# Reading side-chain changes in a minibinder for core protein p15

The target is core protein p15 from a gammaretrovirus: MGQTITTPLSLTLDHWSEVRARAHNQGVEVRKKKWITLCEAEWVMMNVGWPREGTFSLDNISQVEKKIFAPGPYGHPDQVPYITTWRSLATDPPSWVRPFLPPPKPPTSLPQPHSPQP

The starting binder is a helical miniprotein of 91 residues: DKKILKQLKYGLIYIRVTYNYLKKHVDDKELISKFASLRRRQKKIVKRVKKYLGKSKKYRKKNYKEYQALVKEFFSLMEQVLALQKKAMAQ

Here is the predicted structure of the unmutated complex.
């Protein structure tokens, strides 16, 4: 309730101007009130495992995308700018997102053969 | 109707953003080529839907089944886009 725990949602709200700028660079626009409503309610109600705190899980993001792009009247085209921007934060993370993703691969601190890197 | 065109146009924005990301970050030329092909087919469909929607009421009534097939194909291709994106992210 009054907990000051950083969540994916609270993190994006703390950096809202950067989130908006990122959407704009992709040719879309996002609004803060709708960003919150989608994350905490609409995507939760899709029953695809989306947490109300938000997530940077590509699996969860992909499941929401399948619902958004459902054919005909079942789709949610007005939500495309929002899920596109969420995905970009997960796939091209800024410095403030990166600590909240899975740990990166170990650095190349040893000669390559016994610890190959991608 | 005009809501369908908005839906298709947002789909194209999503595909463009995804394609541009994959080109920069995924070193699988076959996967990128498949993605580009899907994007080209979807762009062509949107052009045809726009053209259909701009035709007379008589023309649209006569050609409604072809229009429905175009829309259905667009979303079938979108499913393939999402699947290919998921495959790319697993690499």
């Amino acid at each position: 309730m009054g907990q000051t725990i950083t969540t994916p949602l609270s993190l994006t709200l703390d950096h809202w101007s950067e989130v908006r700028a990122r959407a704009h660079n992709q040719g879309v626009e996002v609004r803060k009130k709708k960003w919150i409503t989608l994350c905490e309610a609409e995507w939760v109600m899709m029953n695809v495992g989306w947490p109300r705190e938000g997530t940077f899980s590509l699996d969860n993001i992909s499941q929401v995308e399948k619902k958004i792009f459902a054919p005909g009247p079942y789709g949610h085209p007005d939500q495309v700018p929002y899920i596109t921007t969420w995905r970009s934060l997960a796939t091209d993370p800024p410095s403030w997102v990166r600590p909240f993703l899975p740990p990166p691969k170990p650095p190349t601190s040893l000669p390559q053969p016994h610890s190959p890197q991608p | 109707d005009k809501k369908i065109l908005k839906q298709l146009k947002y789909g194209l924005i999503y595909i463009r953003v995804t394609y541009n990301y994959l080109k920069k970050h995924v070193d699988d030329k076959e996967l990128i080529s498949k993605f580009a092909s899907l994007r080209r087919r979807q762009k062509k469909i949107v052009k045809r839907v726009k053209k259909y929607l701009g035709k007379s009421k008589k023309y649209r009534k006569k050609n409604y089944k072809e229009y429905q097939a175009l829309v259905k194909e667009f979303f079938s291709l979108m499913e393939q886009v999402l699947a290919l994106q998921k495959k790319a992210m697993a690499q």

The binder meets the target with its first and third helices. Helix 1 runs along the target's Pro77, Val80 and Pro81 and on toward Gln26 and Thr91. Helix 3 lies against the target's Leu58, Glu65, Phe69, Pro71 and Arg87.

All structures and binding outcomes here are computational predictions, and none has been measured experimentally. Each step changes the working design, meaning the best binder so far, and is compared with it.

## Step 1: Y10V

The binder's Tyr10, in helix 1, rests on the target's Pro77, Val80 and Pro81. The short version for Y10V: likely worse binding. Valine still reaches Val80 and Pro81 but loses Pro77. Aromatic rings sit well against prolines, and valine is probably too short to span this patch. Tyrosine stays.

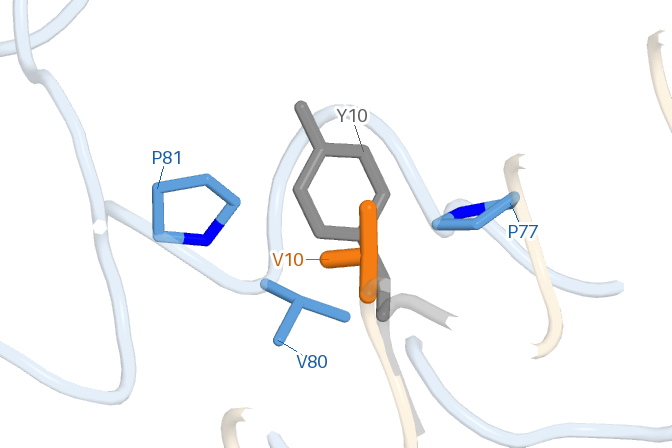
Y10V beside the target's Pro77, Val80 and Pro81, with the old side chain gray, the new one orange and target residues blue. Each close-up shows one of several predicted models, with close polar atoms joined by dashes; the discussion ignores those that don't recur across predictions.

## Step 2: Q85E

In helix 3, the binder's Gln85 lies against the target's Arg87 and hydrogen-bonds to it. Owing to Q85E, the complex is predicted to weaken sharply, and the variant cannot be placed reliably. Glutamate might seem a natural partner for arginine, but the target's Glu65 is also close, so like charges may repel. The change is dropped.

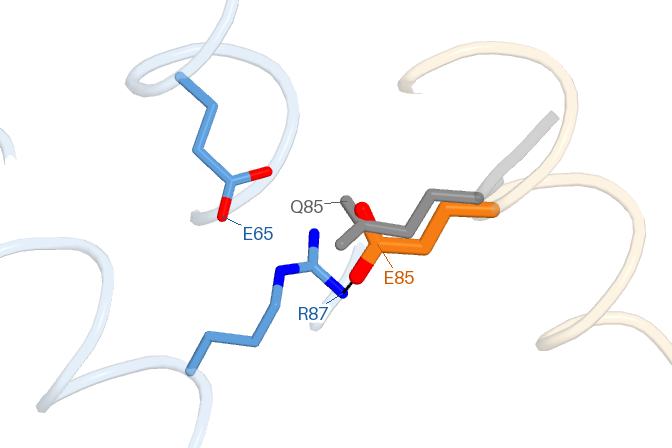
Q85E with the target's Glu65 and Arg87.

## Step 3: F75L

The binder's Phe75, in helix 3, touches the target's Pro71. The F75L variant looks neither better nor worse than the working design in predicted binding. Leucine keeps the contact, suggesting that a sizable nonpolar group suffices. With nothing gained, phenylalanine remains.

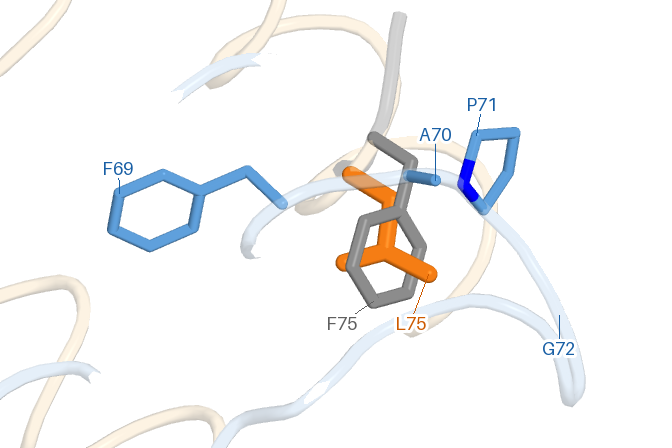
F75L near the target's Phe69, Ala70, Pro71 and Gly72.

## Step 4: I32V/G54S/A83P

The binder's Ile32 and Gly54 (helix 2) and Ala83 (helix 3) have no consistent contact with the target. I32V/G54S/A83P is likely to be very detrimental to binding and is set aside. No dependable complex emerges. Proline could disrupt helix 3 between its contact residues, though the changes are not tested separately.

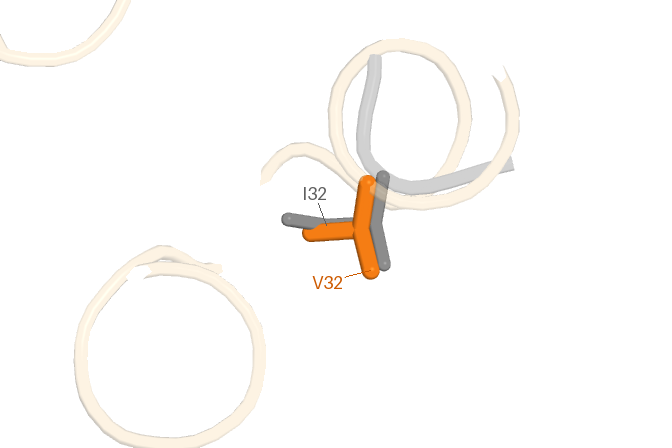
I32V overlaid on the earlier pose, with no target residue near enough to show.

## Step 5: Q7E/Y21W/M78G

The binder's Gln7, Tyr21 and Met78 touch the target's Pro77, Thr91 and Phe69, respectively. Against the target, Q7E/Y21W/M78G is expected to make a much worse binder, with no clear binding position. Glycine removes the side chain covering Phe69 and favors helices poorly, but the added charge or bulkier ring could also be responsible. None is kept.

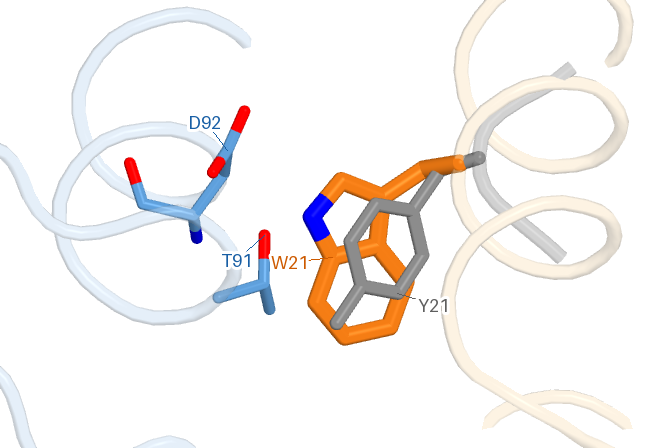
Y21W overlaid on the earlier pose, near the target's Thr91 and Asp92.

## Step 6: Y10R/F75Q

The binder's Tyr10 covers the target's Pro77, Val80 and Pro81, while its Phe75 meets Pro71. Following Y10R/F75Q, the target is predicted to be bound far less well, and the binder's placement becomes uncertain. Both changes put polar groups on nonpolar surfaces, which may cost more in lost hydration than it returns. Both rings stay.

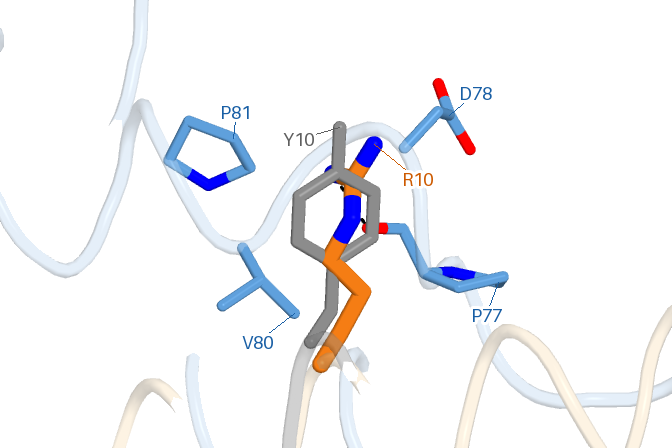
Y10R with the target's Pro77, Asp78, Val80 and Pro81.

## Step 7: Y10H/L82N

This step pairs the binder's Tyr10, on the proline patch, with its Leu82, which lies against the target's Glu65, Lys66 and Phe69. The short version for Y10H/L82N: likely much worse binding. No trustworthy pose is found, and the pair is discarded. Both replacements are more polar, so either could spoil a close nonpolar fit.

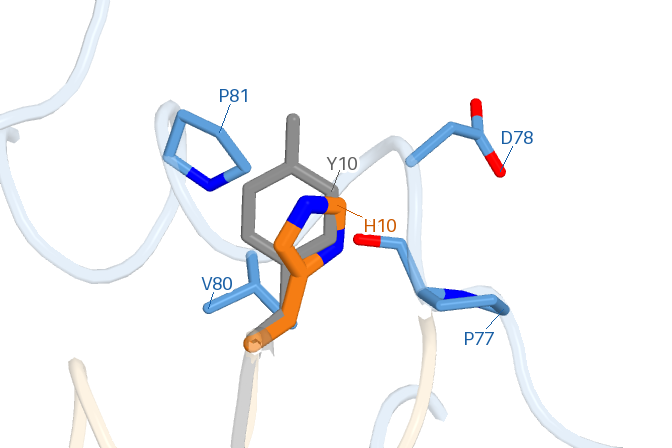
Y10H overlaid on the earlier pose, beside the target's Pro77, Asp78, Val80 and Pro81.

## Step 8: Y14T/F75V/M89F

The binder's Tyr14 hydrogen-bonds to the target's Glu65 and leans on Phe69. Its Phe75 and Met89 touch the target's Pro71 and Leu58. Owing to Y14T/F75V/M89F, the modeled complex weakens greatly and has no well-defined arrangement. Threonine is probably too short to do tyrosine's job, although the other changes may contribute. All are dropped.

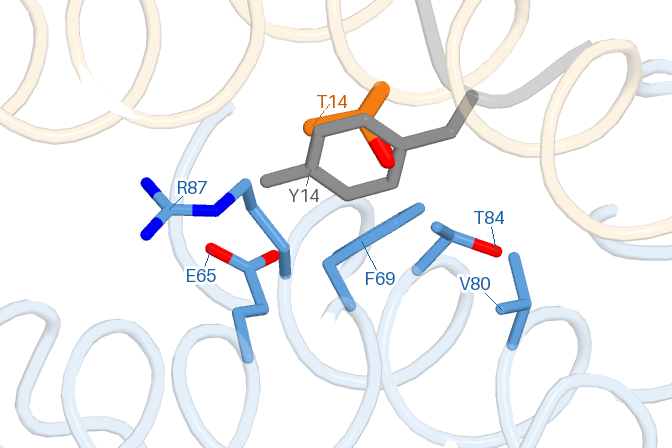
Y14T among the target's Glu65, Phe69, Val80, Thr84 and Arg87.

## Step 9: K6L

The binder's Lys6, early in helix 1, makes no lasting contact with the target. The K6L variant looks like a far better binder in the prediction and becomes the working design.

Leucine settles on the target's Pro77. The binder's Lys3 gains hydrogen bonds to the target backbone at Pro73 and Gly75, and its Phe75 reaches Ala70, while its Val17 loses Thr84. A nonpolar side chain on the proline probably seats this end of the helix against the neighboring loop.

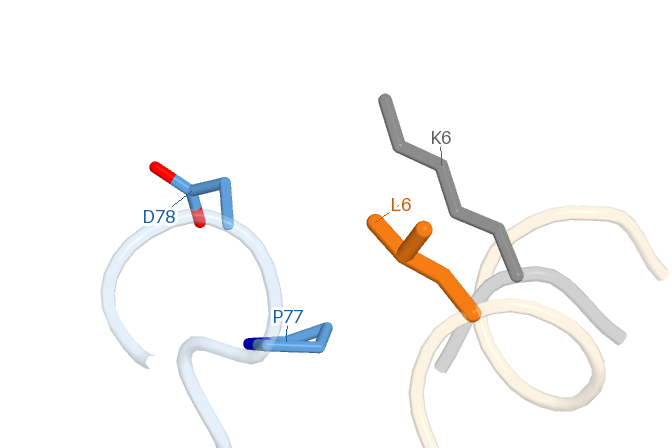
K6L beside the target's Pro77 and Asp78.

## Step 10: I4A/K86Y/A88G

The binder's Lys86 forms a salt bridge with the target's Asp59, while its Ile4 and Ala88 have no regular target partner. I4A/K86Y/A88G is likely to be strongly detrimental to binding and is not kept.

Tyr86 only grazes the target's Asp59 and Ser62. The binder's Gln85 switches its hydrogen bond from Arg87 to Glu65, and its Lys3 loses the bond to Pro73. The helices may have shifted, but no single change can be blamed.

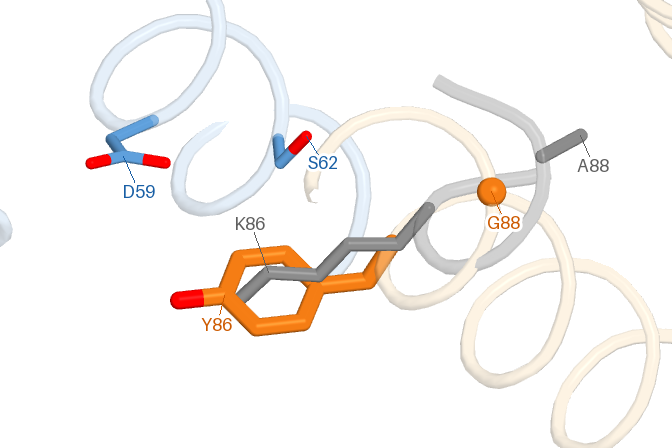
K86Y and A88G, with the target's Asp59 and Ser62.

## Step 11: Q7N/M78S/A90V

The binder's Gln7 touches the target's Pro77 and now hydrogen-bonds to the Gly72 backbone. Its Met78 covers Phe69, and its Ala90 has no stable contact. Against the target, Q7N/M78S/A90V is predicted to make a far worse binder, whose position is unresolved. Asparagine may fall short of the loop, and serine offers Phe69 little nonpolar surface. The working design stands.

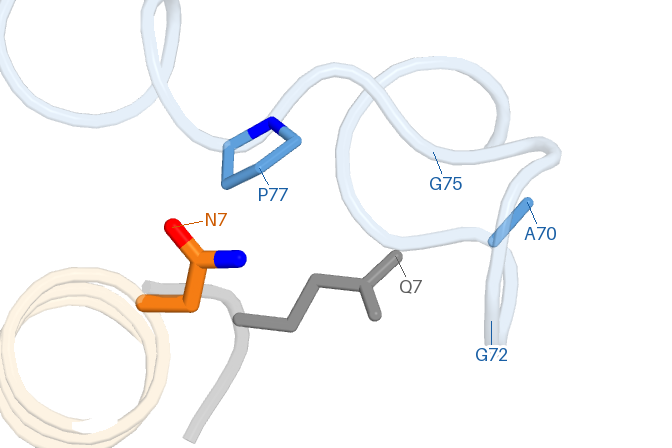
Q7N near the target's Ala70, Gly72, Gly75 and Pro77.

## Step 12: A88G

The binder's Ala88, in helix 3, does not engage the target. Following A88G, the target is expected to be bound less well, so alanine stays. Glycine makes no contact either, but the binder's Leu82 loses its hold on the target's Glu65. A more flexible helix is a plausible cause, and it could explain part of step 10.

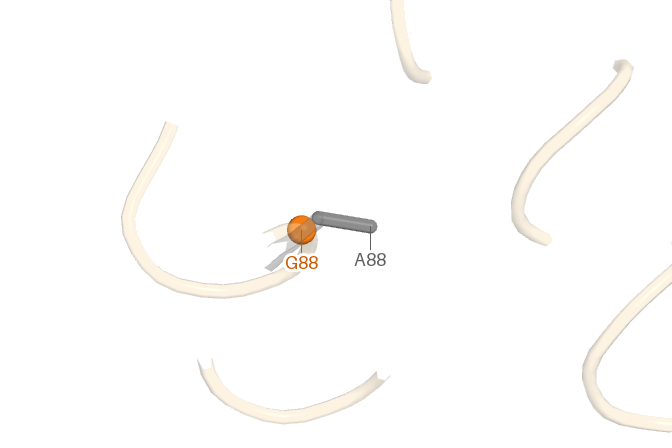
A88G, with no target residue close enough to draw.

## Step 13: M89S

The binder's Met89, near the end of helix 3, touches the target's Leu58. The short version for M89S: likely no change in binding. Serine still meets Leu58 and adds a hydrogen bond to the target's Arg87, perhaps offsetting its smaller surface. Methionine is retained.

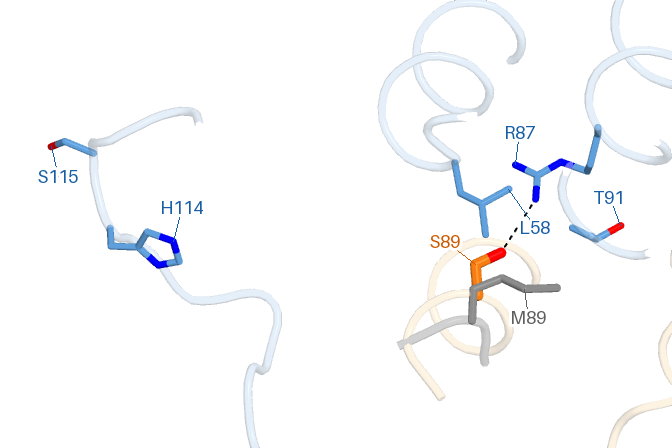
M89S with the target's Leu58, Arg87 and Thr91.

## Step 14: Q85A/K86Y

The binder's Gln85 hydrogen-bonds to the target's Arg87, and its Lys86 pairs with Asp59. Owing to Q85A/K86Y, the complex is predicted to strengthen, and both changes are carried forward.

Tyr86 lies across the target's Leu58, Asp59 and Ser62 and hydrogen-bonds to Asp59. Ala85 scarcely reaches Arg87, which now bonds to the binder's Tyr14 and Thr18. Some contacts elsewhere lapse, including that between the binder's Ile13 and the target's Val28.

Alanine may make room for Arg87 to meet helix 1, though neither change is isolated. Tyr86 sits much more snugly than in step 10, so its fit seems to depend on the accompanying changes.

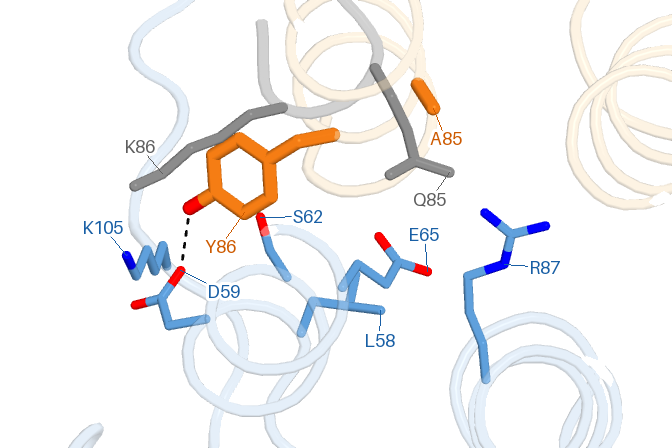
Q85A/K86Y among the target's Leu58, Asp59, Ser62, Glu65, Arg87 and Lys105.

## Step 15: K3N/I13V

The binder's Lys3 hydrogen-bonds to the target backbone at Pro73 and Gly75, while its Ile13 just brushes Val28. The K3N/I13V variant looks about equal to the working design in modeled binding and is not adopted. Asn3 lets go of the loop, and Val13 only skims the target's Val28 and Val80. The Lys3 bonds therefore seem dispensable, unless valine masks their loss.

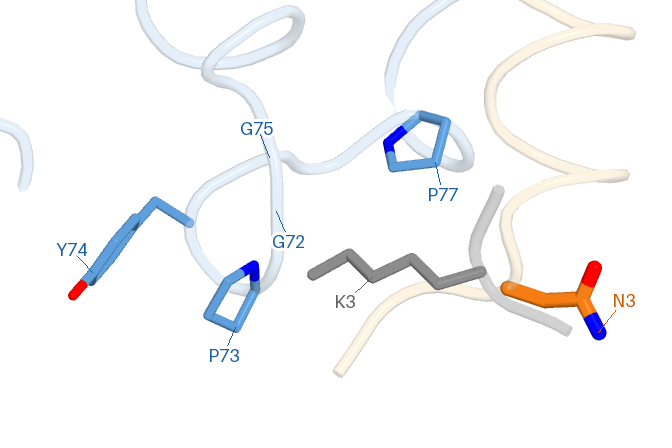
K3N along the target's Gly72, Pro73, Tyr74, Gly75 and Pro77.

## Step 16: R16P/L82R/M89K

The binder's Arg16 hydrogen-bonds to the target's Gln26 backbone. Its Leu82 meets Glu65, Lys66 and Phe69, and its Met89 now rests on Arg87 and Thr91. R16P/L82R/M89K is likely to be severely detrimental to binding and is rejected. It yields no credible pose. Proline may kink helix 1, and the new positive charges would sit near the target's Lys66 and Arg87.

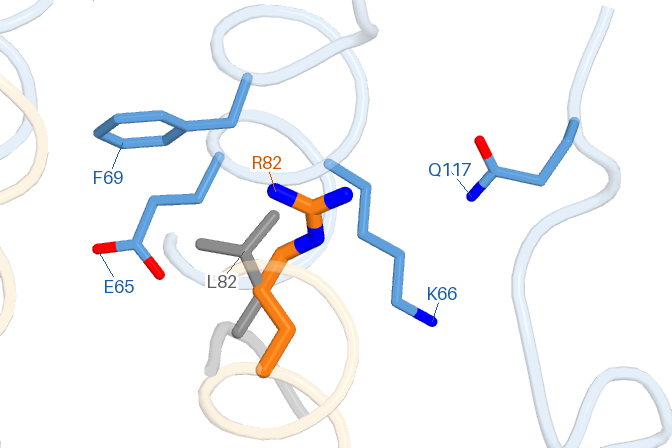
L82R near the target's Glu65, Lys66 and Phe69.

## Step 17: L6N/M78S

The binder's Leu6 covers the target's Pro77, and its Met78 covers Phe69. Against the target, L6N/M78S is expected to make a much worse binder, so neither is kept. Asn6 leaves the surface, Ser78 hardly touches Phe69, and the binder's Lys3 loses its loop bonds. This largely undoes the contacts gained in step 9, though the lost cover on Phe69 may matter too.

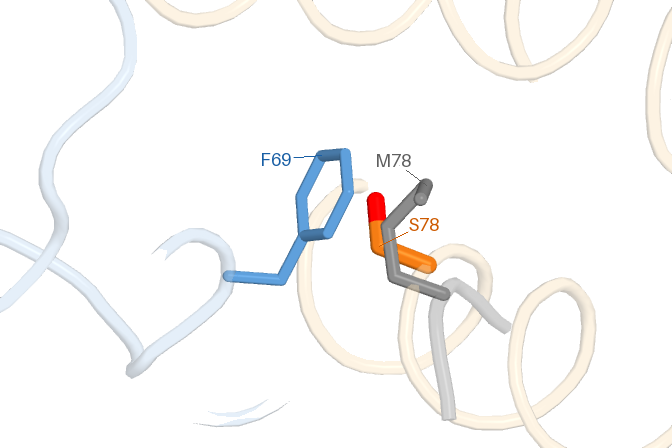
M78S beside the target's Phe69.

## Step 18: I13W/K50F/A90T

The binder's Ile13 and Ala90 make only glancing contact with the target's Val28 and Leu58, respectively, and its Lys50, in helix 2, has no steady partner there. Following I13W/K50F/A90T, the target is predicted to be bound better, and all three changes are kept.

Trp13 spreads over the target's Gln26, Val28, Val80, Pro81 and Thr84. It also hydrogen-bonds to the Gln26 backbone, which the binder's Arg16 releases. Thr90 rests on the target's Leu58, while Phe50 stays off the interface. Tryptophan filling underused space is an appealing explanation, but the credit belongs to the set.

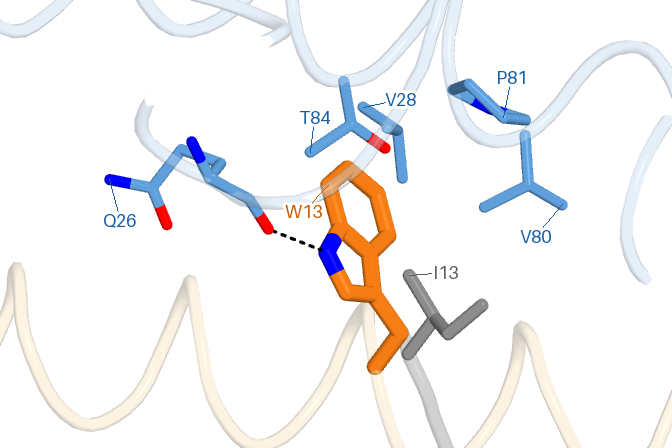
I13W among the target's Gln26, Val28, Val80, Pro81 and Thr84.

## The resulting design

The best design overall carries K6L/I13W/K50F/Q85A/K86Y/A90T. Its interface is modeled with confidence, and it is predicted to bind far better than the starting binder.

Its sequence is: DKKILLQLKYGLWYIRVTYNYLKKHVDDKELISKFASLRRRQKKIVKRVFKYLGKSKKYRKKNYKEYQALVKEFFSLMEQVLALAYKAMTQ

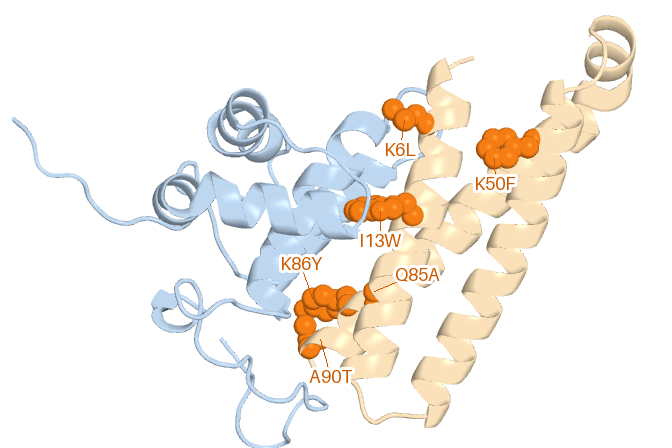
The final complex, with the target pale blue, the binder pale orange and side chains that differ from the start as orange spheres.

## What this target wants from a binder

On helix 1, the predictions favor broad nonpolar cover of the target's Pro77, Val80 and Pro81. Leucine at binder position 6 and tyrosine at 10 have the clearest support, each from a single change. Tryptophan at 13, supported only in combination, extends that cover toward the target's Gln26 and Val28.

Around the target's Phe69, the predictions favor keeping the binder's Tyr14, Met78 and Leu82, although these are only ever changed alongside others. Tyr14 also supplies a hydroxyl for the target's Glu65 and Arg87. Farther along helix 3, the favored pairing is a small, uncharged residue at 85 with tyrosine at 86, facing the target's Leu58 and Asp59. Binder position 75 accepts leucine, 89 accepts serine, and Lys3 appears replaceable.

The predictions argue against glutamate at binder position 85 and against small or polar replacements on the nonpolar patches. They also discourage glycine, and probably proline, within the contacting helices, even at positions that do not touch the target.